The target was a DUF5666 domain-containing protein from Acidobacteriota. Its site was a largely helical surface where hydrophobic side chains lay among glutamates.

Target sequence: MKKFTGIMLLLALAAAIASAGDSEKSNSQTQTINGYLVDVACARENSTHPEPGFAAKHSKNCLQMAECAQTGYAILTDENKIIKLDKQSNETAKSVIASSDKKDNFKVTATGVLNGDTFSAQSLKLQ

Starting minibinder, 63 residues: GEFEELLRAAPNEELRREVRRARRENGSDRLREAFDRLIRLARQQGQEELARQAIRSFRRLAA

This is the structural model for those sequences.
């Protein structure tokens, strides 16, 4: 009678199951961040020349200025961290800004995934 | 004020003309568009410091 060829087959199946279970789960976990919606150009300028109340006073007029909006948007957190939005999230931010009648104080809650230094928002809402 | 500082910083007449156009729109709904034109022109001419200064001025005027 031949050897236990079936044992090698079973080991292969066990290895495949273990591989399928572990490596697929994203390490990019969903996060919730809070802060003020700003454009990247003005946020960088404020880092160099800080002004009191910059984030809260950042107006709809500033957010909609084309030369600023083309740099993309970011959320400036309460810890003064600048979290850039990805391309699709920028379009969501444009819609949030345009649909609001607020003059300034664009404080938002965003839920999504941080990919490196860029946030992919699954939800972006004014507080 | 802000427009005098921008006029002082503008290195040529084309940019100074755009600053004066923006000044005429102060207090109007077209101020944002006027600053967009000024900033775009400054960038096209490689005047990045003027562009940054114009962004700061618009923030203060539009606050």
């Amino acid at each position: 009678m031949k050897k236990f060829t079936g044992i090698m087959l079973l080991l292969a199946l066990a290895a495949a199951i273990a591989s399928a279970g572990d490596s697929e789960k994203s390490n990019s976990q969903t996060q919730t961040i809070n802060g003020y919606l700003v454009d990247v150009a003005c946020a960088r300028e404020n880092s160099t020349h800080p002004e009191p109340g910059f984030a809260a006073k950042h107006s709809k007029n500033c957010l909609q200025m084309a030369e600023c909006a083309q740099t993309g948007y970011a959320i400036l957190t309460d810890e003064n961290k600048i979290i850039k939005l990805d391309k699709q999230s920028n379009e969501t931010a444009k819609s949030v800004i345009a649909s609001s009648d607020k003059k300034d104080n664009f404080k938002v809650t965003a839920t999504g995934v941080l990919n490196g230094d860029t946030f992919s928002a699954q939800s972006l809402k004014l507080q | 004020g802000e427009f005098e500082e921008l006029l002082r910083a503008a290195p040529n007449e084309e940019l100074r003309r755009e600053v004066r156009r923006a000044r005429r729109e102060n207090g109007s709904d077209r101020l944002r568009e006027a600053f967009d034109r000024l900033i775009r022109l400054a960038r096209q001419q490689g005047q990045e410091e003027l562009a940054r200064q114009a962004i700061r001025s618009f923030r203060r005027l539009a606050a």

The binder's third helix lay against the target's N61, Q64, M65, A66 and E67, while its fourth reached across the target's C62 and F54 to E45 and E51. All structures and binding changes here were computed, and none was checked by experiment. Each trial made replacements in the baseline, the best binder up to that point.

Trial 1 was R32→E + D36→L, in helix 3. R32 had hydrogen-bonded to target N61 and Q64 and leaned on M65; D36 had touched target M65 and A66 and hydrogen-bonded to the backbone of A66 and E67. With these replacements, the binder's predicted hold loosened. No reliable pose emerged, but a leucine side chain cannot make those backbone bonds, which may have contributed.

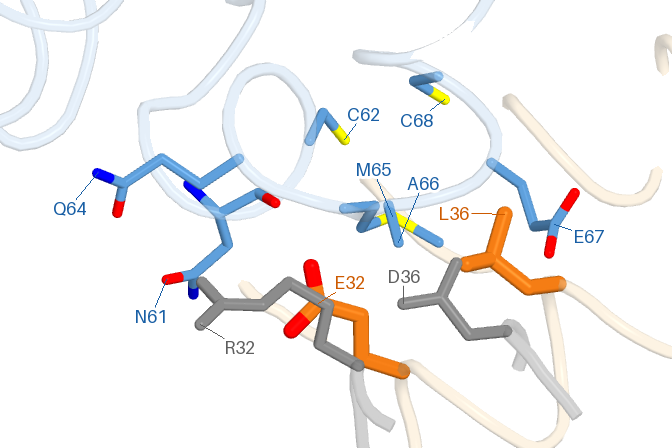
R32→E + D36→L near target N61, Q64, M65, A66 and E67, with old side chains gray, new ones orange and target residues blue. The close-ups each come from a single predicted structure, whose polar contacts are dashed; only those that persist from model to model count as bonds in the text.

Trial 2, R32→Q + D36→E + A62→L, changed the same pair and a helix 4 alanine that had grazed target S59 and N61. Predicted binding afterwards was worse than the baseline's. The binder's placement was uncertain; glutamate kept the charge at 36, but perhaps reached too far for the backbone bonds.

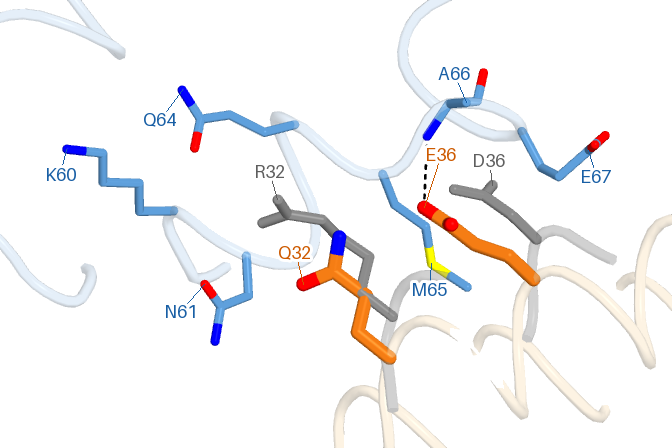
D36→E and R32→Q beside target N61, Q64, M65, A66 and E67.

Trial 3 paired R32→K + I39→N, the isoleucine having rested against target M65 and E67. For this variant, we'd have expected weaker binding than the baseline's. There was no dependable structure, though putting a polar amide beside methionine seemed a likelier cost than exchanging one basic residue for another.

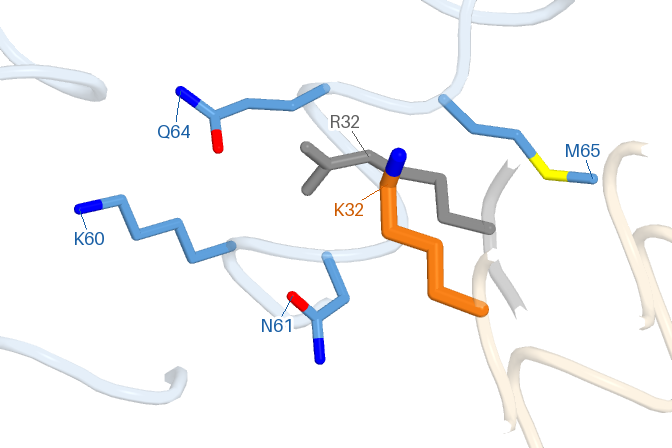
R32→K beside target K60, N61, Q64 and M65.

Trial 4, D36→M + R52→H, replaced the backbone-bonding aspartate and a helix 4 arginine that had only brushed target E45. It came out as a predicted regression from the baseline. The contacts could not be established, but loss of the aspartate's hydrogen bonds was again a candidate.

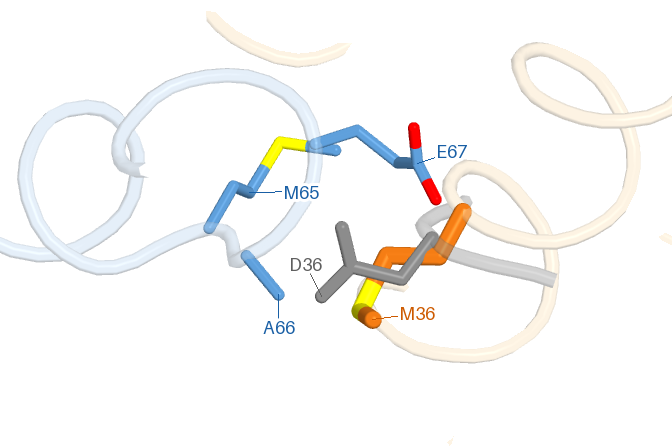
D36→M beside target M65, A66 and E67.

Trial 5 combined S28→D + R52→G. S28 sat in a loop without a lasting target contact, and R52 had just its light touch on target E45. In the model, the pair appeared to leave the binder far better at binding, and it became the baseline. D28 only skimmed target N61, as G52 did E45, so their own contacts explained little. Elsewhere, binder I55 gained packing against target E45 and binder R56 a hydrogen bond to target H49. Against that, binder R32 lost its bond to target Q64, and binder D36 came near the like charge of target E67. Removing bulk at 52 may have let helix 4 settle differently, but neither replacement was tested alone.

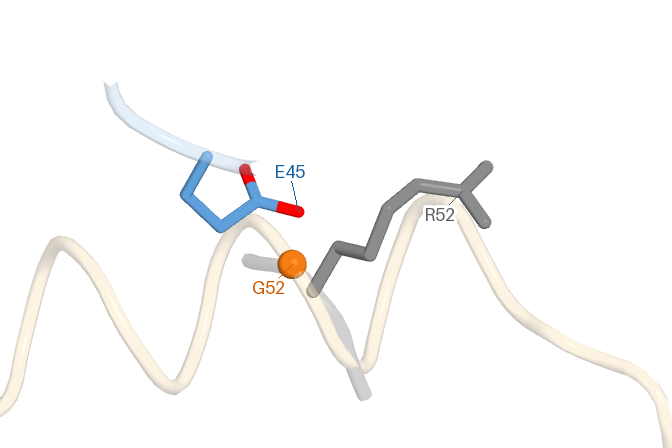
R52→G beside target E45.

Trial 6 was R32→K + I55→L + R59→W. R32 had bonded to target N61 and touched Q64 and M65. In helix 4, I55 had met target C42 and E45, while R59 had lain against target C42, F54, H58 and C62 and formed a salt bridge with E51. The modelled hold tightened, and all three were carried forward. K32 rested on target N61 and M65, L55 on C42, and W59 across C42, E45, N46, E51 and F54. The broad indole may have offset the loss of salt bridges at 59 and between binder R40 and target E67, although the gain belonged to the set.

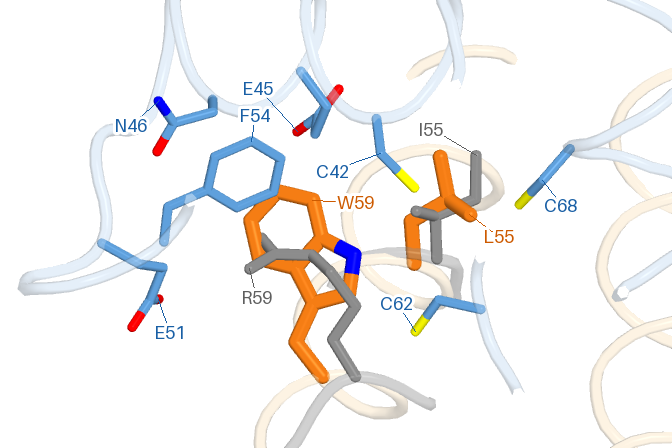
R59→W and I55→L among target C42, E45, N46, E51, F54 and C62.

Trial 7, D36→S + L55→A, shortened the side chains that had met the target's A66 and E67 backbone and its C42, respectively. Computed binding was far worse than the baseline's. No pose was trustworthy, but alanine plausibly left a gap where leucine had packed.

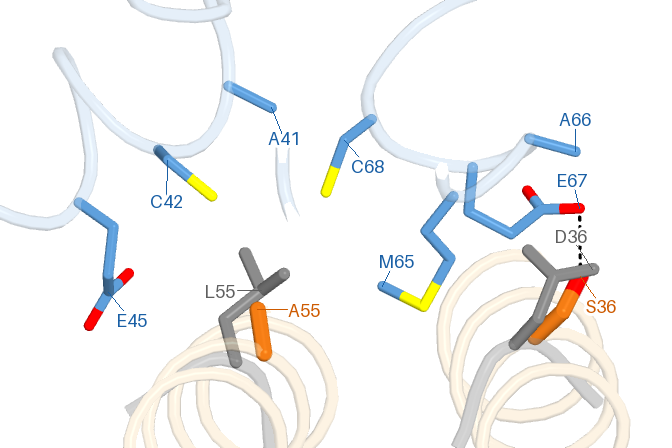
D36→S + L55→A near target C42, E45, M65, A66 and E67.

Trial 8 was R56→Y + R60→Q, in helix 4. R56 had lain along target E45 and H49, forming a salt bridge with E45, and R60 had paired with target E51. We'd have expected this variant to bind far more weakly than the baseline. Its position was unresolved; removing positive charges opposite glutamates was the likely cost.

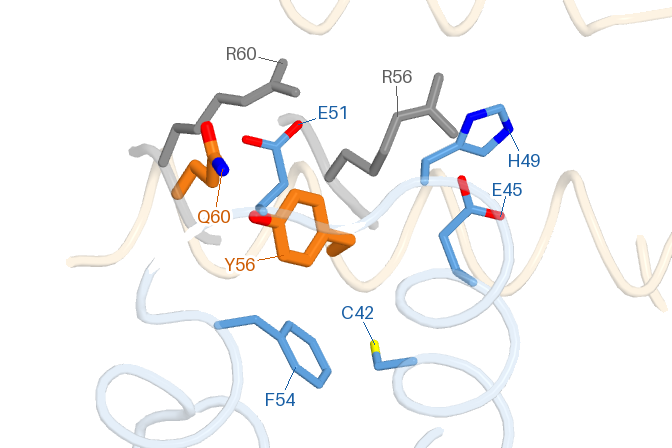
R56→Y + R60→Q near target E45, H49 and E51.

Trial 9, K32→D + R56→N, replaced the lysine on target N61 and M65 and the arginine paired with target E45. The prediction was a large regression. Without a settled pose, I could only infer that losing a salt bridge while adding negative charge suited this acidic site poorly.

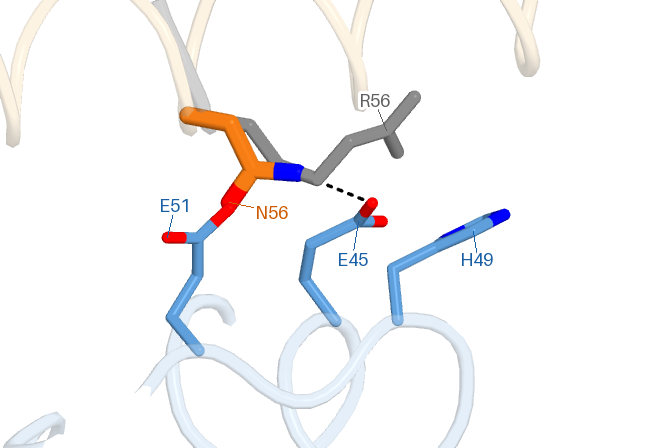
R56→N beside target E45, H49 and E51.

Trial 10, D36→S + G52→A, altered the aspartate on the target's backbone and the glycine near target E45. In the model, this left the binder far worse at binding. S36 touched target M65 and hydrogen-bonded to E67, but the backbone bonds were gone; A52 still only grazed target E45. Binder R40 regained its salt bridge to target E67, while binder R43 lost both its bridge and its backbone bond to that residue. This suggested that D36 organized the local network, though a cost from alanine could not be excluded.

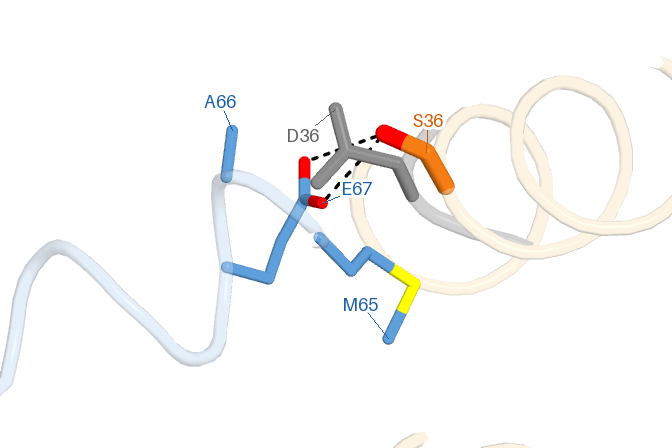
D36→S beside target M65, A66 and E67.

Trial 11 was F35→I + E49→Q. F35, in helix 3, had made glancing contact with target M65, and E49, in helix 4, with target H49. The predicted hold was essentially unchanged, and the baseline stayed. I35 now nestled against target M65 as binder I39 lost that contact, perhaps an even trade. Binder D36 added packing against target E67, and Q49 had no steady partner.

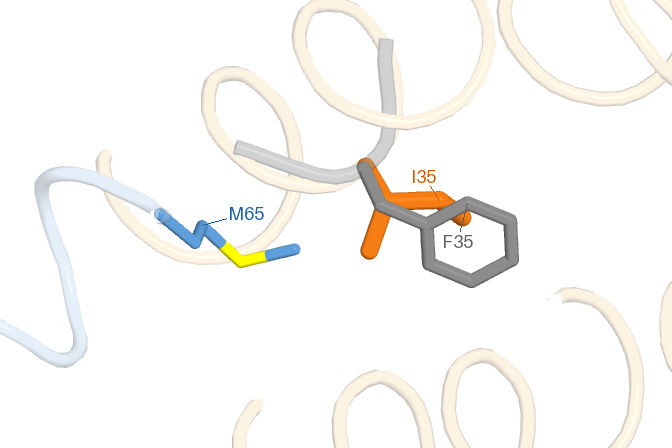
F35→I beside target M65.

Trial 12, D36→R + G52→R + W59→R, put arginines where the binder had met the target's A66 and E67 backbone, its E45, and its patch around C42 and F54. Predicted binding was far worse than the baseline's. No clear arrangement emerged, but extra positive charge apparently could not substitute for local fit, even on an acidic surface.

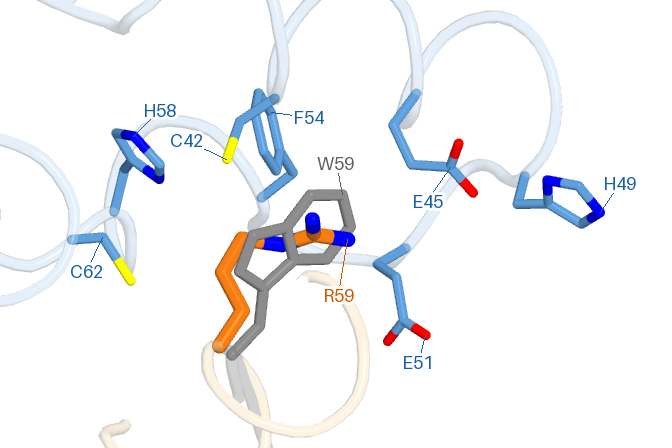
W59→R among target C42, E45, E51, F54, H58 and C62.

Trial 13, F35→Y + I39→K, changed the ring that had skimmed target M65 and the isoleucine on target M65 and E67. Here we'd have expected much weaker binding than the baseline's. The pose was doubtful. As with asparagine earlier, a polar group at 39 may have been a poor neighbour for methionine, though the tyrosine could also have mattered.

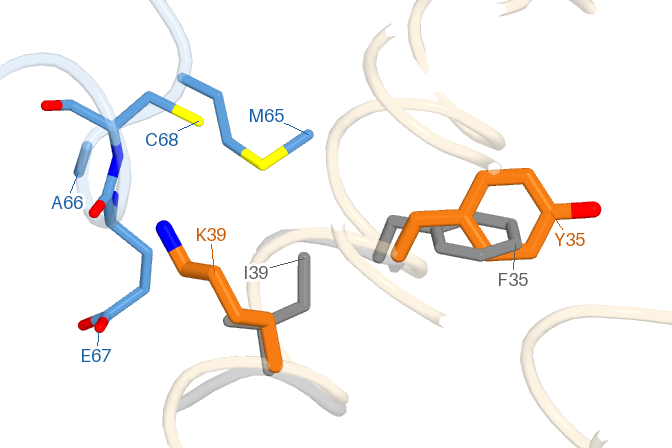
I39→K + F35→Y laid onto the earlier design's pose, beside target M65, A66, E67 and C68.

Trial 14 was R43→K + L55→F + W59→L. R43, in helix 3, had held target E67 through packing, a salt bridge and a backbone hydrogen bond; L55 and W59 had shared target C42. This registered as a steep computed regression. With no firm pose, I could not separate the loss of the guanidinium and indole groups from possible crowding at 55.

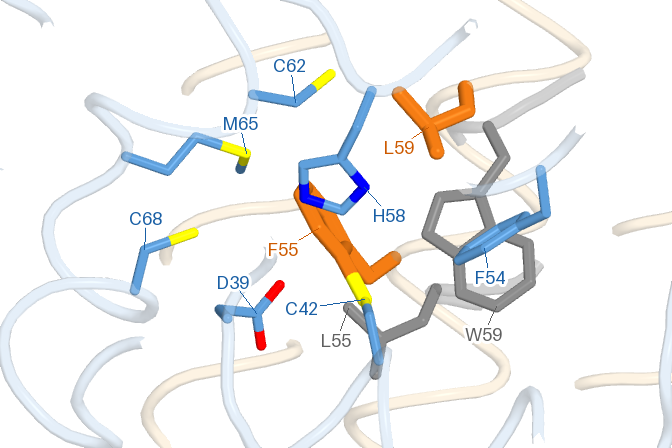
W59→L and L55→F near target C42, F54, H58, C62, M65 and C68.

Trial 15, R40→L + L55→F + R56→I, replaced residues that had rested on target E67, on C42, and on E45 and H49, respectively. In the model, the binder appeared far worse at binding. Its contacts were indeterminate, but isoleucine could not preserve the salt bridge to target E45, and phenylalanine may again have been too bulky.

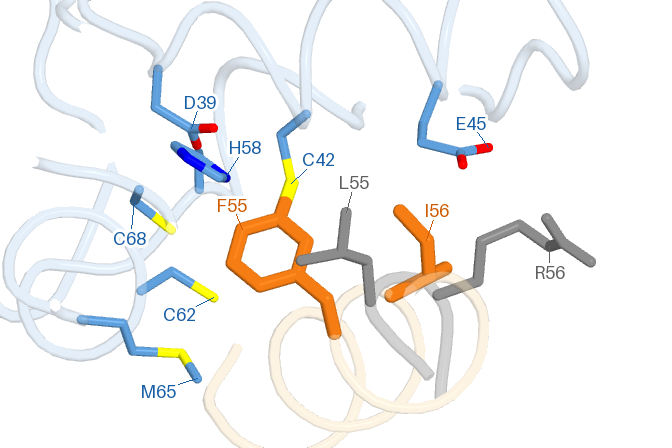
L55→F and R56→I near target C42, E45, C62, M65 and C68.

Trial 16 was F35→W + R56→H + F58→V. F35 had brushed target M65, R56 had paired with target E45, and F58, in helix 4, had covered target N61, C62 and M65. The predicted hold loosened greatly. H56 hydrogen-bonded to target E45, E51 and the H49 backbone, but made no salt bridge. V58 no longer reached target N61, W35 scarcely met target M65, and binder I39 lost its packing there. The new hydrogen bonds apparently did not repay the lost charge and packing.

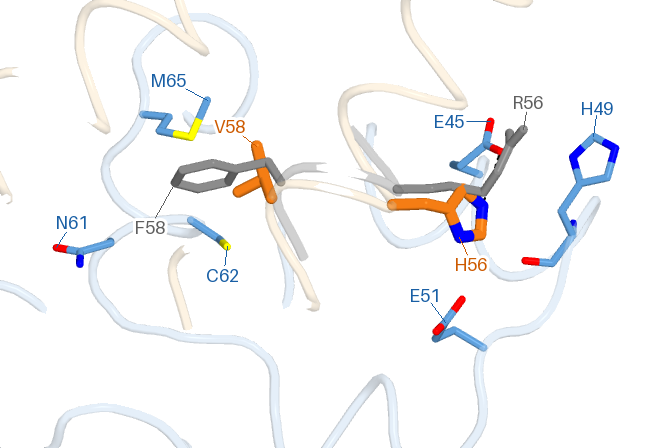
R56→H and F58→V among target E45, H49, E51, N61, C62 and M65.

Trial 17, K32→E + I39→F + R60→L, changed two neighbours of target M65 and the salt-bridge partner of target E51. Modelled binding was far worse than the baseline's. The binder could not be placed reliably, but the shift toward negative charge was a plausible liability.

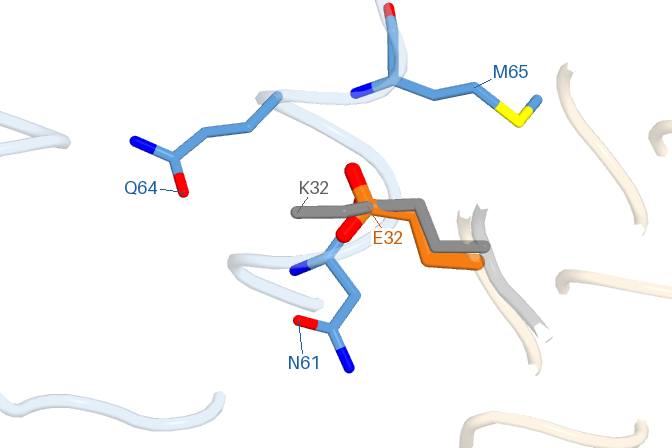
K32→E beside target N61, Q64 and M65.

Trial 18, G52→R + L55→Y, enlarged residues a helical turn apart that had faced target E45 and C42. We'd have expected far weaker binding than the baseline's. No convincing pose was found; the added bulk may have kept helix 4 from seating.

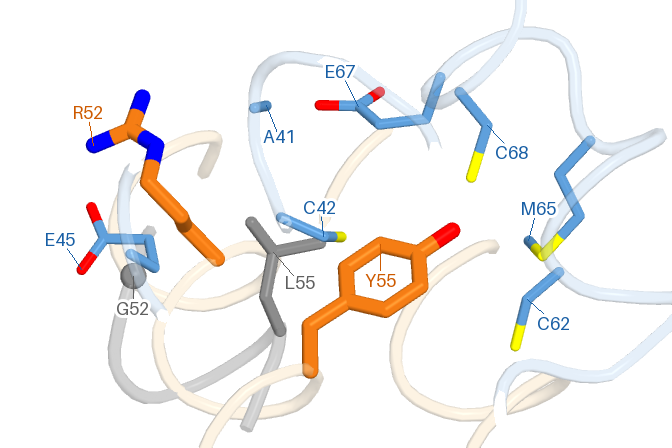
L55→Y + G52→R near target A41, C42, E45, C62 and C68.

The best design was that of trial 6, carrying S28→D + R32→K + R52→G + I55→L + R59→W. It was predicted to bind far better than the start, with a confidently modelled interface.

Final sequence: GEFEELLRAAPNEELRREVRRARRENGDDRLKEAFDRLIRLARQQGQEELAGQALRSFWRLAA

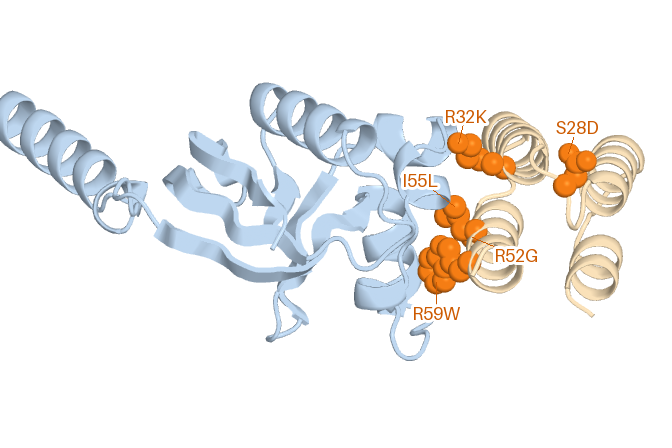
The whole final complex, with the target pale blue, the binder pale orange and side chains that differ from the start as orange spheres.

The predictions favored a binder with hydrophobic packing at the centre of the site and basic residues facing its glutamates. On helix 3, that meant lysine or arginine at 32 by target N61, aspartate at 36 for the target's A66 and E67 backbone, isoleucine at 39 by target M65, and arginines at 40 and 43 against target E67. On helix 4, it meant glycine at 52, a medium aliphatic side chain at 55 on target C42, phenylalanine at 58 over target C62 and M65, tryptophan at 59 reaching target F54, and arginines at 56 and 60 for target E45 and E51. Binder D28 accompanied the larger gain, and positions 35 and 49 tolerated isoleucine and glutamine together.

Because replacements always came in groups, these individual preferences remained inferences. The predictions argued against replacing binder D36, putting an acid at 32 or a polar residue at 39, enlarging G52, making 55 tiny or aromatic, shrinking the rings at 58 and 59, and giving up the arginines at 43, 56 and 60.